The target was a bacterial DUF3303 domain-containing protein.

Target sequence: MRMMMKVSFPVEKANKALKEGMLQKTVMGFAETAKPEAVYFTTEYGKRTGLLFFEMNDSTMMPSLAEPFFQNLDAEVTWSPVMNLVDLKAGLEKSGKII

Starting minibinder: GKESLEEKYRRLRIMVQILLWIKQGEEEEEDLTEEQRKFKALAEEAAELMEKVDEVEDTDPEGAEKYLDAIEALFDKLRELLN

Computed backbone of the complex, before any changes:
């Protein structure tokens, strides 16, 4: 299942983690584990925010992906299943509602 | 399974993008520790190598793979630096 993991970091914690190398370690660890297909970086409510797109085989992946962000960065983590255009077309065809 | 060249390219490109996002924090050179200066230098080198991958990927896939291997070696050094 295609998933978006959104991670937002408190400003002071992220500044400290950047100086200490913890931000780098945590985000690189995610990239090696989840092997994301796409990443986007923005700010949200004044906080550094990552939008990380990857394949989730099942929900048992969630603790290993999220806990490093919780513990190392005090991050806010949210999860959203997502579709690209191929997924959307296939889903609508399966439902029998559009082609 | 064994990682294909395309999978390796995509993985390392994403890792370099993450590394550059982290580096965007504006620090004066004089405020950086020695470890932070080494990290910044390795990040800049990785980004330069990725540009070379992008320049040759369509015309010299063996050369592109050599640049990708060099980038992966830099990430090994970055991991050691962050421990």
């Amino acid at each position: 299942m295609r998933m978006m993991m959104k991670v937002s970091f408190p400003v002071e914690k992220a500044n400290k983690a950047l100086k200490e190398g913890m931000l780098q370690k945590t985000v690189m660890g995610f990239a090696e584990t989840a092997k994301p297909e796409a990443v986007y970086f923005t700010t949200e409510y004044g906080k550094r925010t990552g939008l990380l797109f990857f394949e989730m085989n099942d929900s048992t992946m969630m603790p290993s992906l999220a806990e490093p962000f919780f513990q190392n960065l005090d991050a806010e983590v949210t999860w959203s299943p997502v579709m690209n255009l191929v997924d959307l077309k296939a889903g609508l065809e399966k439902s029998g509602k559009i082609i | 399974g064994k990682e294909s060249l395309e999978e390796k390219y995509r993985r390392l490109r994403i890792m370099v993008q993450i590394l550059l996002w982290i580096k965007q924090g504006e620090e004066e050179e004089e405020d950086l520790t020695e470890e932070q200066r080494k990290f910044k230098a390795l990040a800049e080198e990785a980004a330069e190598l990725m540009e070379k991958v992008d320049e040759v990927e369509d015309t010299d896939p063996e050369g592109a793979e050599k640049y990708l291997d060099a980038i992966e070696a830099l990430f090994d050094k970055l991991r050691e630096l962050l421990n």

All structures and outcomes here were predicted by a model, and none was checked experimentally.

## Round 1: E26L and E28A

Binding-wise, the E26L/E28A variant was predicted to be greatly improved, and it became the parent sequence. On binder helix 1, E26 had lacked a steady partner, whereas leucine packed against target L18. Position 28 made no lasting contact either way, so the new hydrophobic pairing was the likelier cause, although the substitutions were not tested separately.

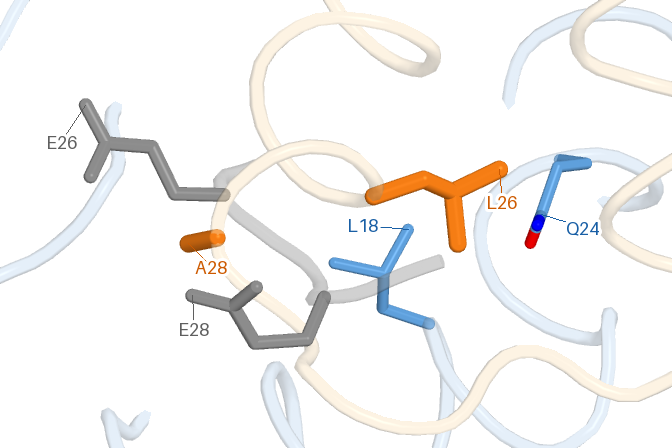
E26L and E28A near target L18 and Q24, with the old binder laid onto the new pose, old side chains gray, new ones orange and target residues blue. The close-ups each come from a single predicted structure, whose polar contacts are dashed; the description keeps to bonds found in a majority of the models.

## Round 2: I22F and E35R

According to the prediction, I22F with E35R made the binder much worse at holding the target, and both were dropped. On helix 1, I22 had touched target Q24, while phenylalanine also reached L18, L23 and V27. On helix 2, R35 hydrogen-bonded to the target's E20 backbone. However, binder W21 lost target L23 and R48, and binder Q36 lost its bond to the target's K19 backbone.

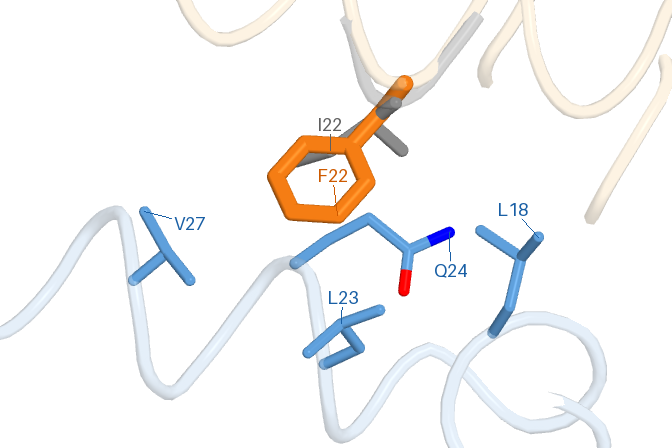
I22F beside target L18, L23, Q24 and V27.

## Round 3: I22F

When I22F was modeled alone, the complex was strongly destabilized, so I22 stayed. The ring made the same broad contacts, and binder W21 again lost target L23 and R48. In this background, the neighboring aromatics may have competed for room.

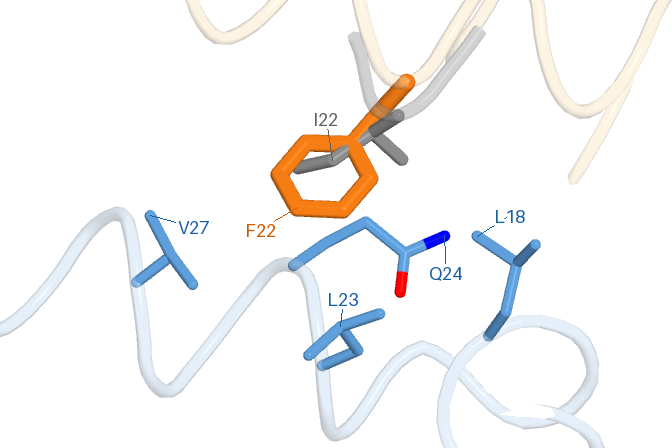
I22F against target L18, L23, Q24 and V27.

## Round 4: Q17T and W21Y

The predicted effect of Q17T and W21Y on binding, judged against the parent sequence, was a reduction, and neither was kept. On helix 1, T17 settled against target V39, which glutamine had only grazed. Tryptophan had spanned target F9, L23, F41 and R48, but the smaller tyrosine retained only F41, plausibly explaining the loss.

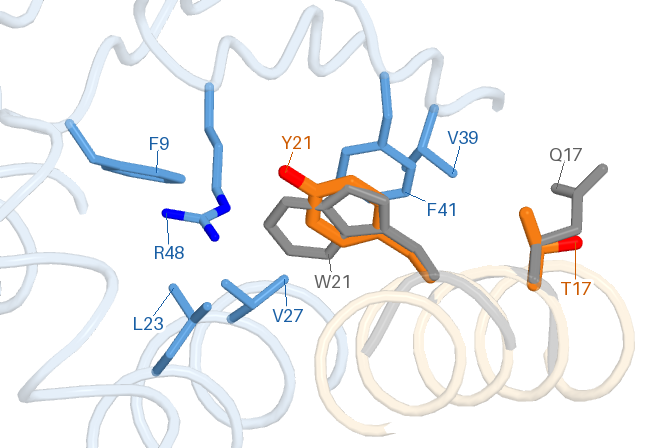
W21Y and Q17T with target F9, L23, V39, F41 and R48.

## Round 5: G25E, E30G and E35R

Binding under G25E, E30G and E35R was predicted to improve, and all three were carried forward. Where glycine on helix 1 had brushed target L18, E25 packed against L18 and R48 and formed a salt bridge with the latter. Binder R35 gained a hydrogen bond to the target's E20 backbone, while loop position 30 stayed unengaged. The charge pair seemed the best explanation, though it was not isolated.

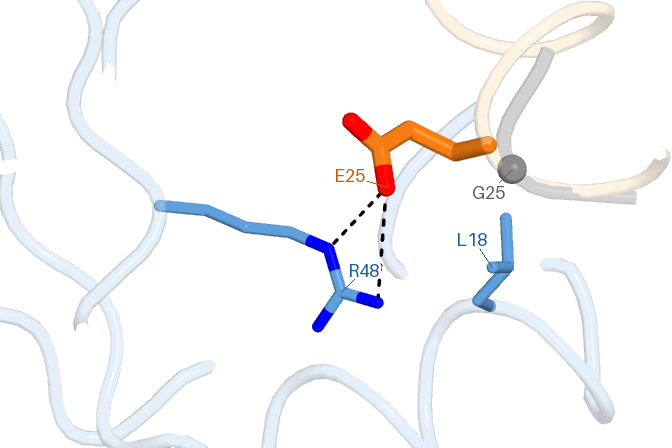
G25E beside target L18 and R48.

## Round 6: I14V and Q36D

With I14V and Q36D on the binder, computed affinity roughly matched the parent sequence, which was retained. On helix 1, valine kept target V39 and exchanged E37 and A38 for P36. On helix 2, D36 gave up only glancing contact with target L18 and K19. A slightly smaller branched residue appeared tolerable at binder position 14.

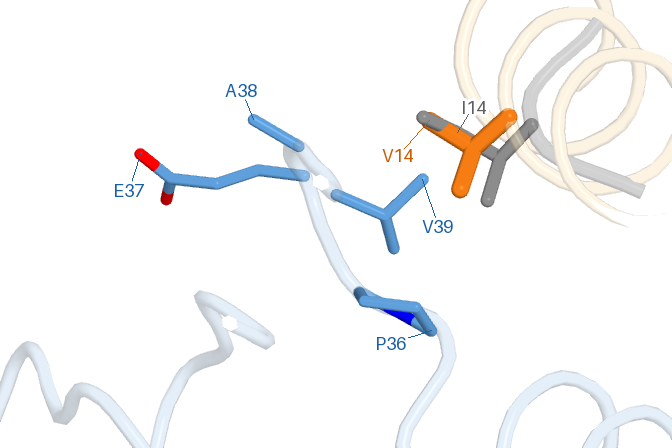
I14V alongside target P36, E37, A38 and V39.

## Round 7: F39L and L82N

In predicted binding, the F39L/L82N variant was essentially unchanged, and it was not adopted. Leucine on helix 2 scarcely reached target Q24, where phenylalanine had rested. On helix 3, N82 replaced packing against target G21 and Q24 with a hydrogen bond to Q24, perhaps offsetting the lost nonpolar contact.

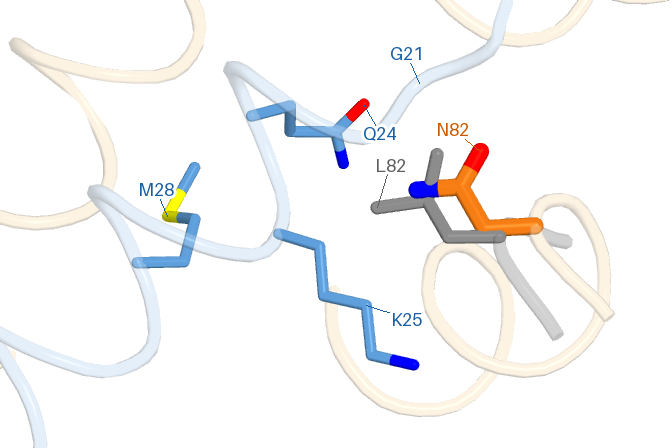
L82N near target G21, Q24, K25 and M28.

## Round 8: I14K, R35I and R79Q

The prediction had I14K, R35I and R79Q making the binder far worse at holding the target, and they were discarded. No reliable pose emerged, so new contacts could not be read. The substitutions put a charge where I14 had met target E37, A38 and V39, and removed the arginines bonding to the target's E20 backbone and E32 side chain. Any of these could have contributed.

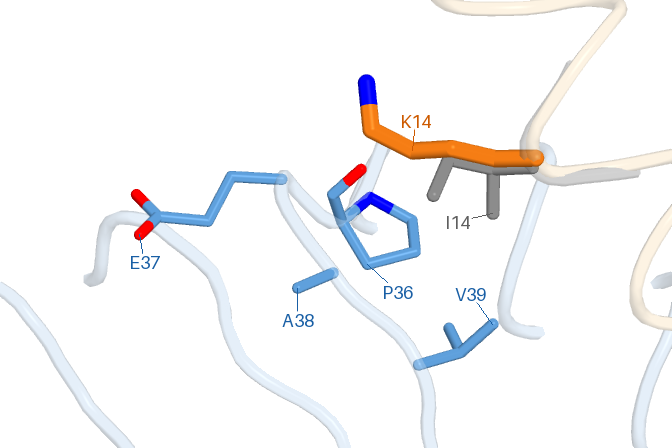
I14K with target P36, E37, A38 and V39.

## Round 9: I14A, E25K and R35W

When I14A, E25K and R35W were modeled, the complex was destabilized, leaving the parent sequence in place. A14 still touched target A38 and V39, and W35 traded the backbone hydrogen bond for packing at target E20 and G21. K25 kept target L18 but replaced the salt bridge with a positive charge beside target R48, making repulsion a reasonable suspect.

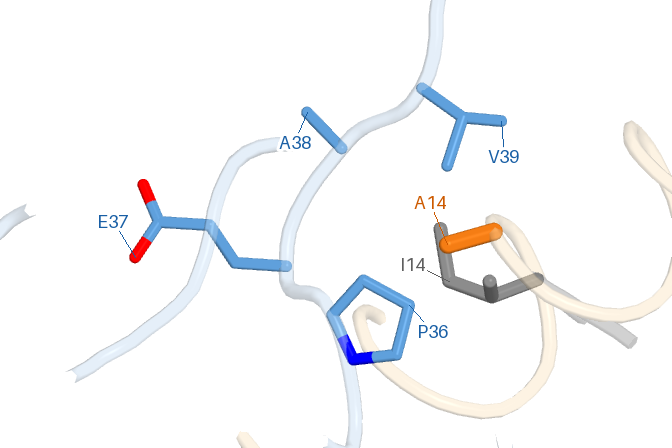
I14A beside target P36, E37, A38 and V39.

## Round 10: I18L, E25N and R79S

Against the parent sequence, the computed effect of I18L, E25N and R79S was a large reduction in binding, and none was kept. On helix 1, the new leucine held target V27 and F41 and added V39. However, N25 offered target R48 a hydrogen bond instead of a salt bridge, and S79 on helix 3 lost target E32. Removing both charge pairs probably outweighed the added packing.

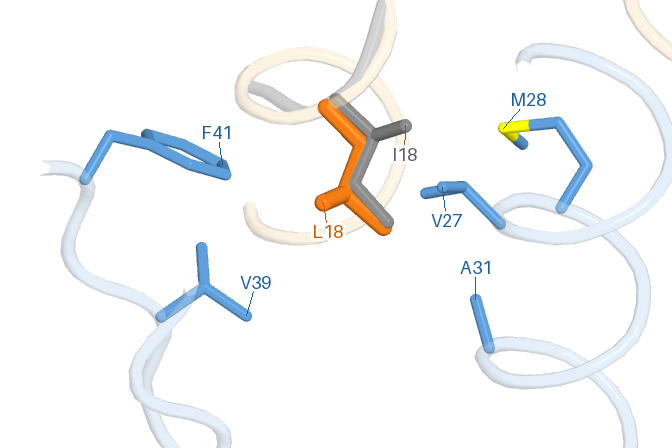
I18L among target V27, M28, A31, V39 and F41.

## Round 11: L26R and N83D

Predicted binding under L26R and N83D was impaired, so both were dropped. R26 still lay against target L18 and hydrogen-bonded to its backbone, while the binder's terminal D83 lost a faint contact with target K25. Binder W21 also lost target F9 and V27, suggesting that the new polar bond did not repay the disturbed packing.

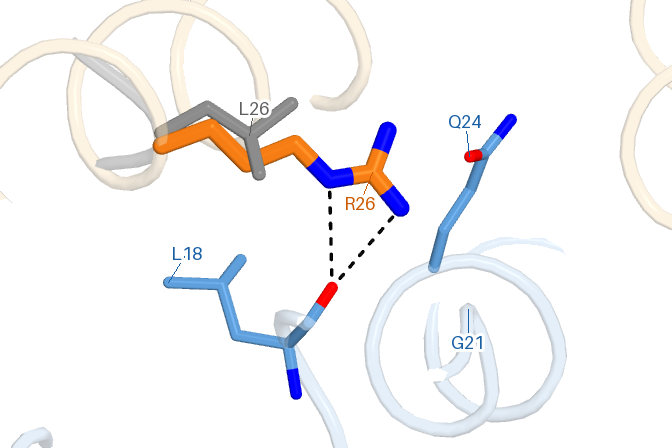
L26R near target L18, G21 and Q24.

## Round 12: W21F and N83W

With W21F and N83W, modeled affinity decreased relative to the parent sequence, which stood. W83 gained packing against target K25, but F21 kept only target F41, giving up F9, L23 and V27. As in round 4, the smaller ring seemed to cover too little hydrophobic surface.

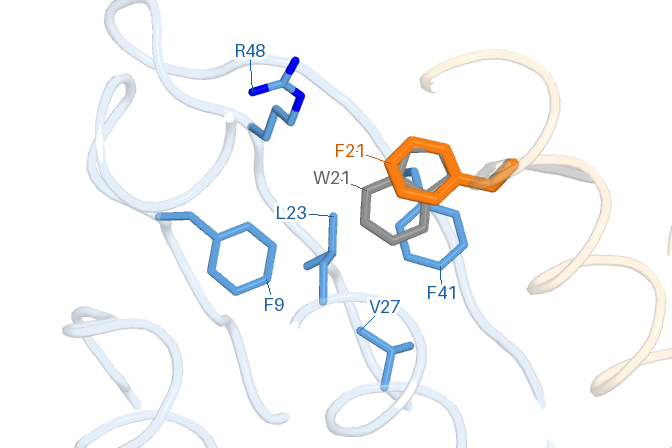
W21F with target F9, L23, V27, F41 and R48.

## Round 13: R35N

Binding-wise, the R35N variant was predicted to be about the same, and R35 stayed. Asparagine had no steady target contact, so arginine's hydrogen bond to the target's E20 backbone apparently contributed little. That also pointed away from E35R as the main gain in round 5.

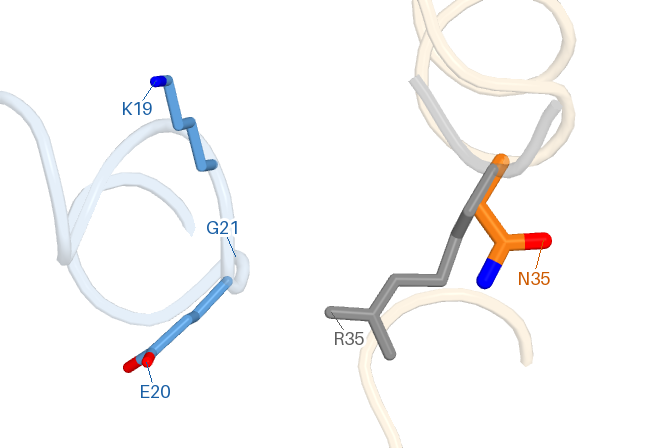
R35N near target K19, E20 and G21.

## Round 14: I14M and I18V

According to the model, I14M and I18V weakened the binder's hold, and neither was retained. M14 kept target A38 and V39 while swapping E37 for P36. The shorter V18 held target V27 but no longer reached F41, and binder W21 lost target F9. Thinner packing at the center of the interface may have been responsible.

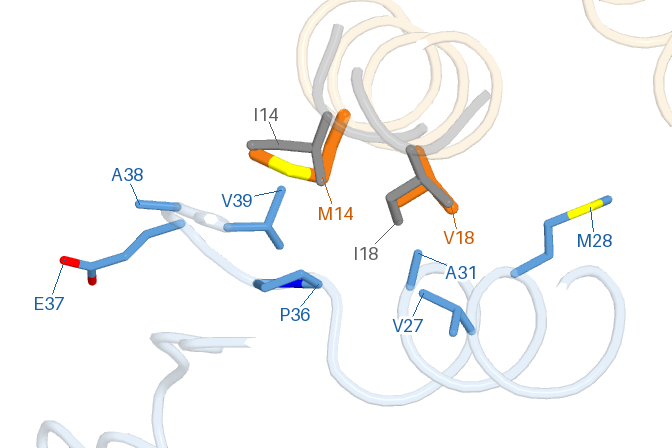
I14M and I18V with target V27, P36, E37, A38 and V39.

## Round 15: I22F

When I22F was modeled on the current parent sequence, the complex was stabilized, and the substitution was kept. Isoleucine had touched target L23 and Q24; phenylalanine added L18, V27 and F41. Binder Q36 also regained its bond to the target's K19 backbone.

This variant differed from that of round 2 only by G25E and E30G, so the background had reversed the outcome. Possibly binder E25 now secured target R48, making W21's contact there dispensable.

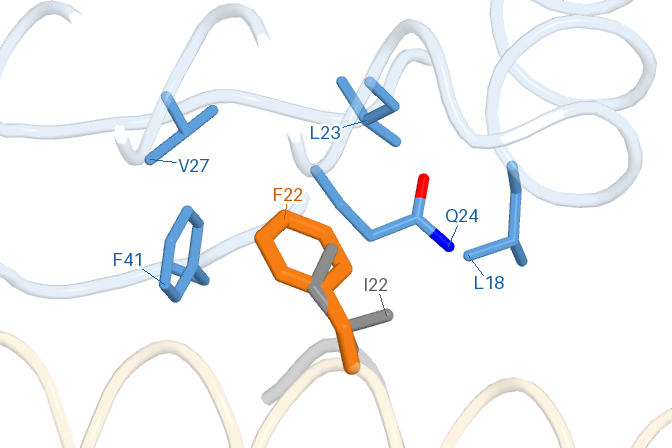
I22F among target L18, L23, Q24, V27 and F41.

## Round 16: L19T, F22R and E25S

The predicted effect of L19T, F22R and E25S was a steep reduction in binding, and all were rejected. On helix 1, T19 nearly lost target M28, and S25 gave up target L18 and the R48 salt bridge. R22 left the hydrophobic patch to hydrogen-bond with the target's K19 and E20 backbone. The pose shifted, probably because several anchors vanished together.

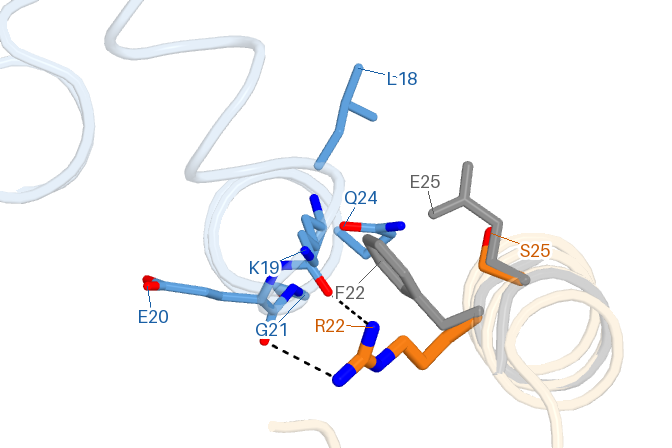
F22R and E25S near target L18, K19, E20, G21 and Q24, with the old binder laid onto the new pose.

## Round 17: F75Y

Computed binding under F75Y was preserved at about the same level, and the parent sequence remained. On helix 3, tyrosine kept the contact with target M28, reached E32, and hydrogen-bonded to E32 and the M28 backbone. These additions brought no clear benefit, perhaps because they merely replaced bonds to water.

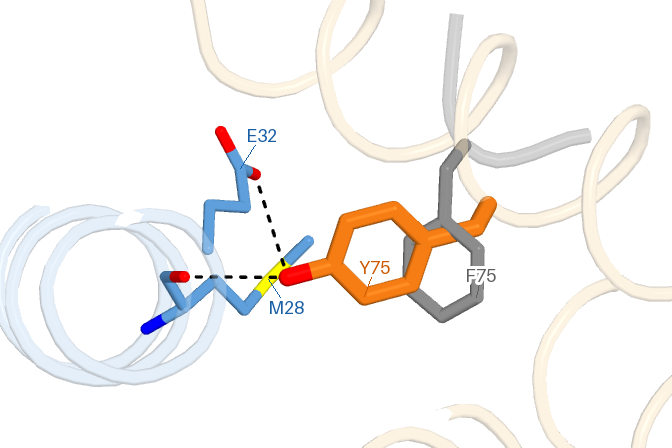
F75Y beside target M28 and E32.

## Round 18: L19I and W21Y

In predicted binding, the L19I/W21Y variant was improved, and it became the parent sequence. Binder position 19 touched target M28 before and after, and position 21 likewise kept target F41. Binder I14 regained target V39, but the contacts did not clearly explain the gain. Unlike in round 4, tryptophan was already packing only against target F41, so tyrosine presumably had less to lose.

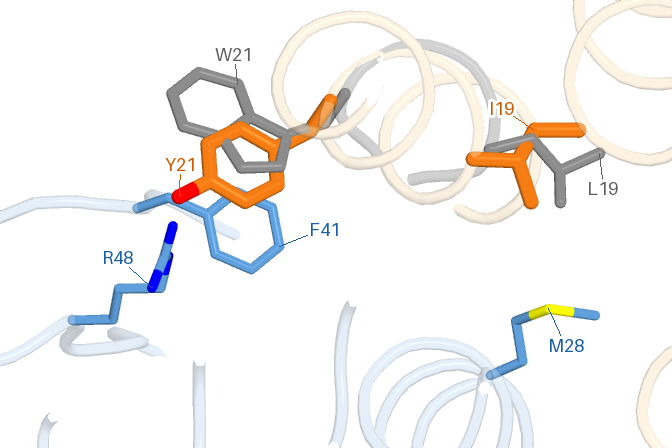
W21Y and L19I with target M28, F41 and R48.

## Round 19: K2P, E29L and F75M

According to the prediction, K2P, E29L and F75M made the binder better at holding the target, and all were kept. On helix 1, L29 packed against target K19, which glutamate had only skimmed. Loop position 2 remained unengaged. M75 lost target M28, but binder M15 and L78 picked it up. Either packing change could have helped.

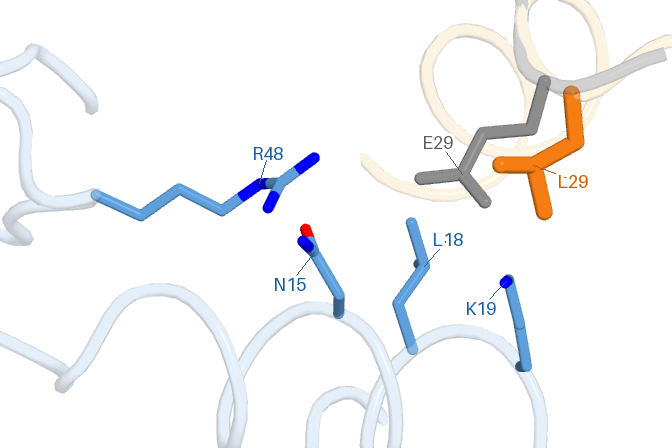
E29L near target N15, L18, K19 and R48.

## The resulting design and its lessons

The round 19 design was the best overall, and was predicted to bind far better than the start. It carried K2P, L19I, W21Y, I22F, G25E, E26L, E28A, E29L, E30G, E35R and F75M.

Final sequence: GPESLEEKYRRLRIMVQIILYFKQELEALGDLTERQRKFKALAEEAAELMEKVDEVEDTDPEGAEKYLDAIEALMDKLRELLN

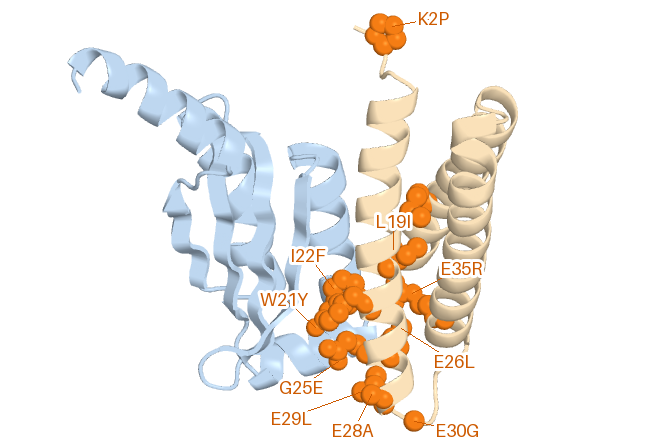
The final complex, with the target pale blue, the binder pale orange and side chains that differ from the start as orange spheres.

The predictions favored a hydrophobic face on binder helix 1. Aliphatic residues at 14, 18 and 19 covered target V39, V27 and M28, and leucines at 26 and 29 met target L18 and K19. An aromatic at 21 sat against target F41, while F22 covered target L23, Q24 and V27. The preferred rings depended on context: F22 helped only after E25 and G30 arrived, and Y21 was accepted only later, alongside I19.

Around that face, the predictions favored complementary charges, with binder E25 opposite target R48 and binder R79 opposite target E32. Binder positions 35, 36, 39, 75 and 82 were more forgiving. The changes to avoid, all inferred from combined substitutions, were breaking those salt bridges, shortening binder I18, and placing positive charges at binder positions 14, 22, 25 or 26.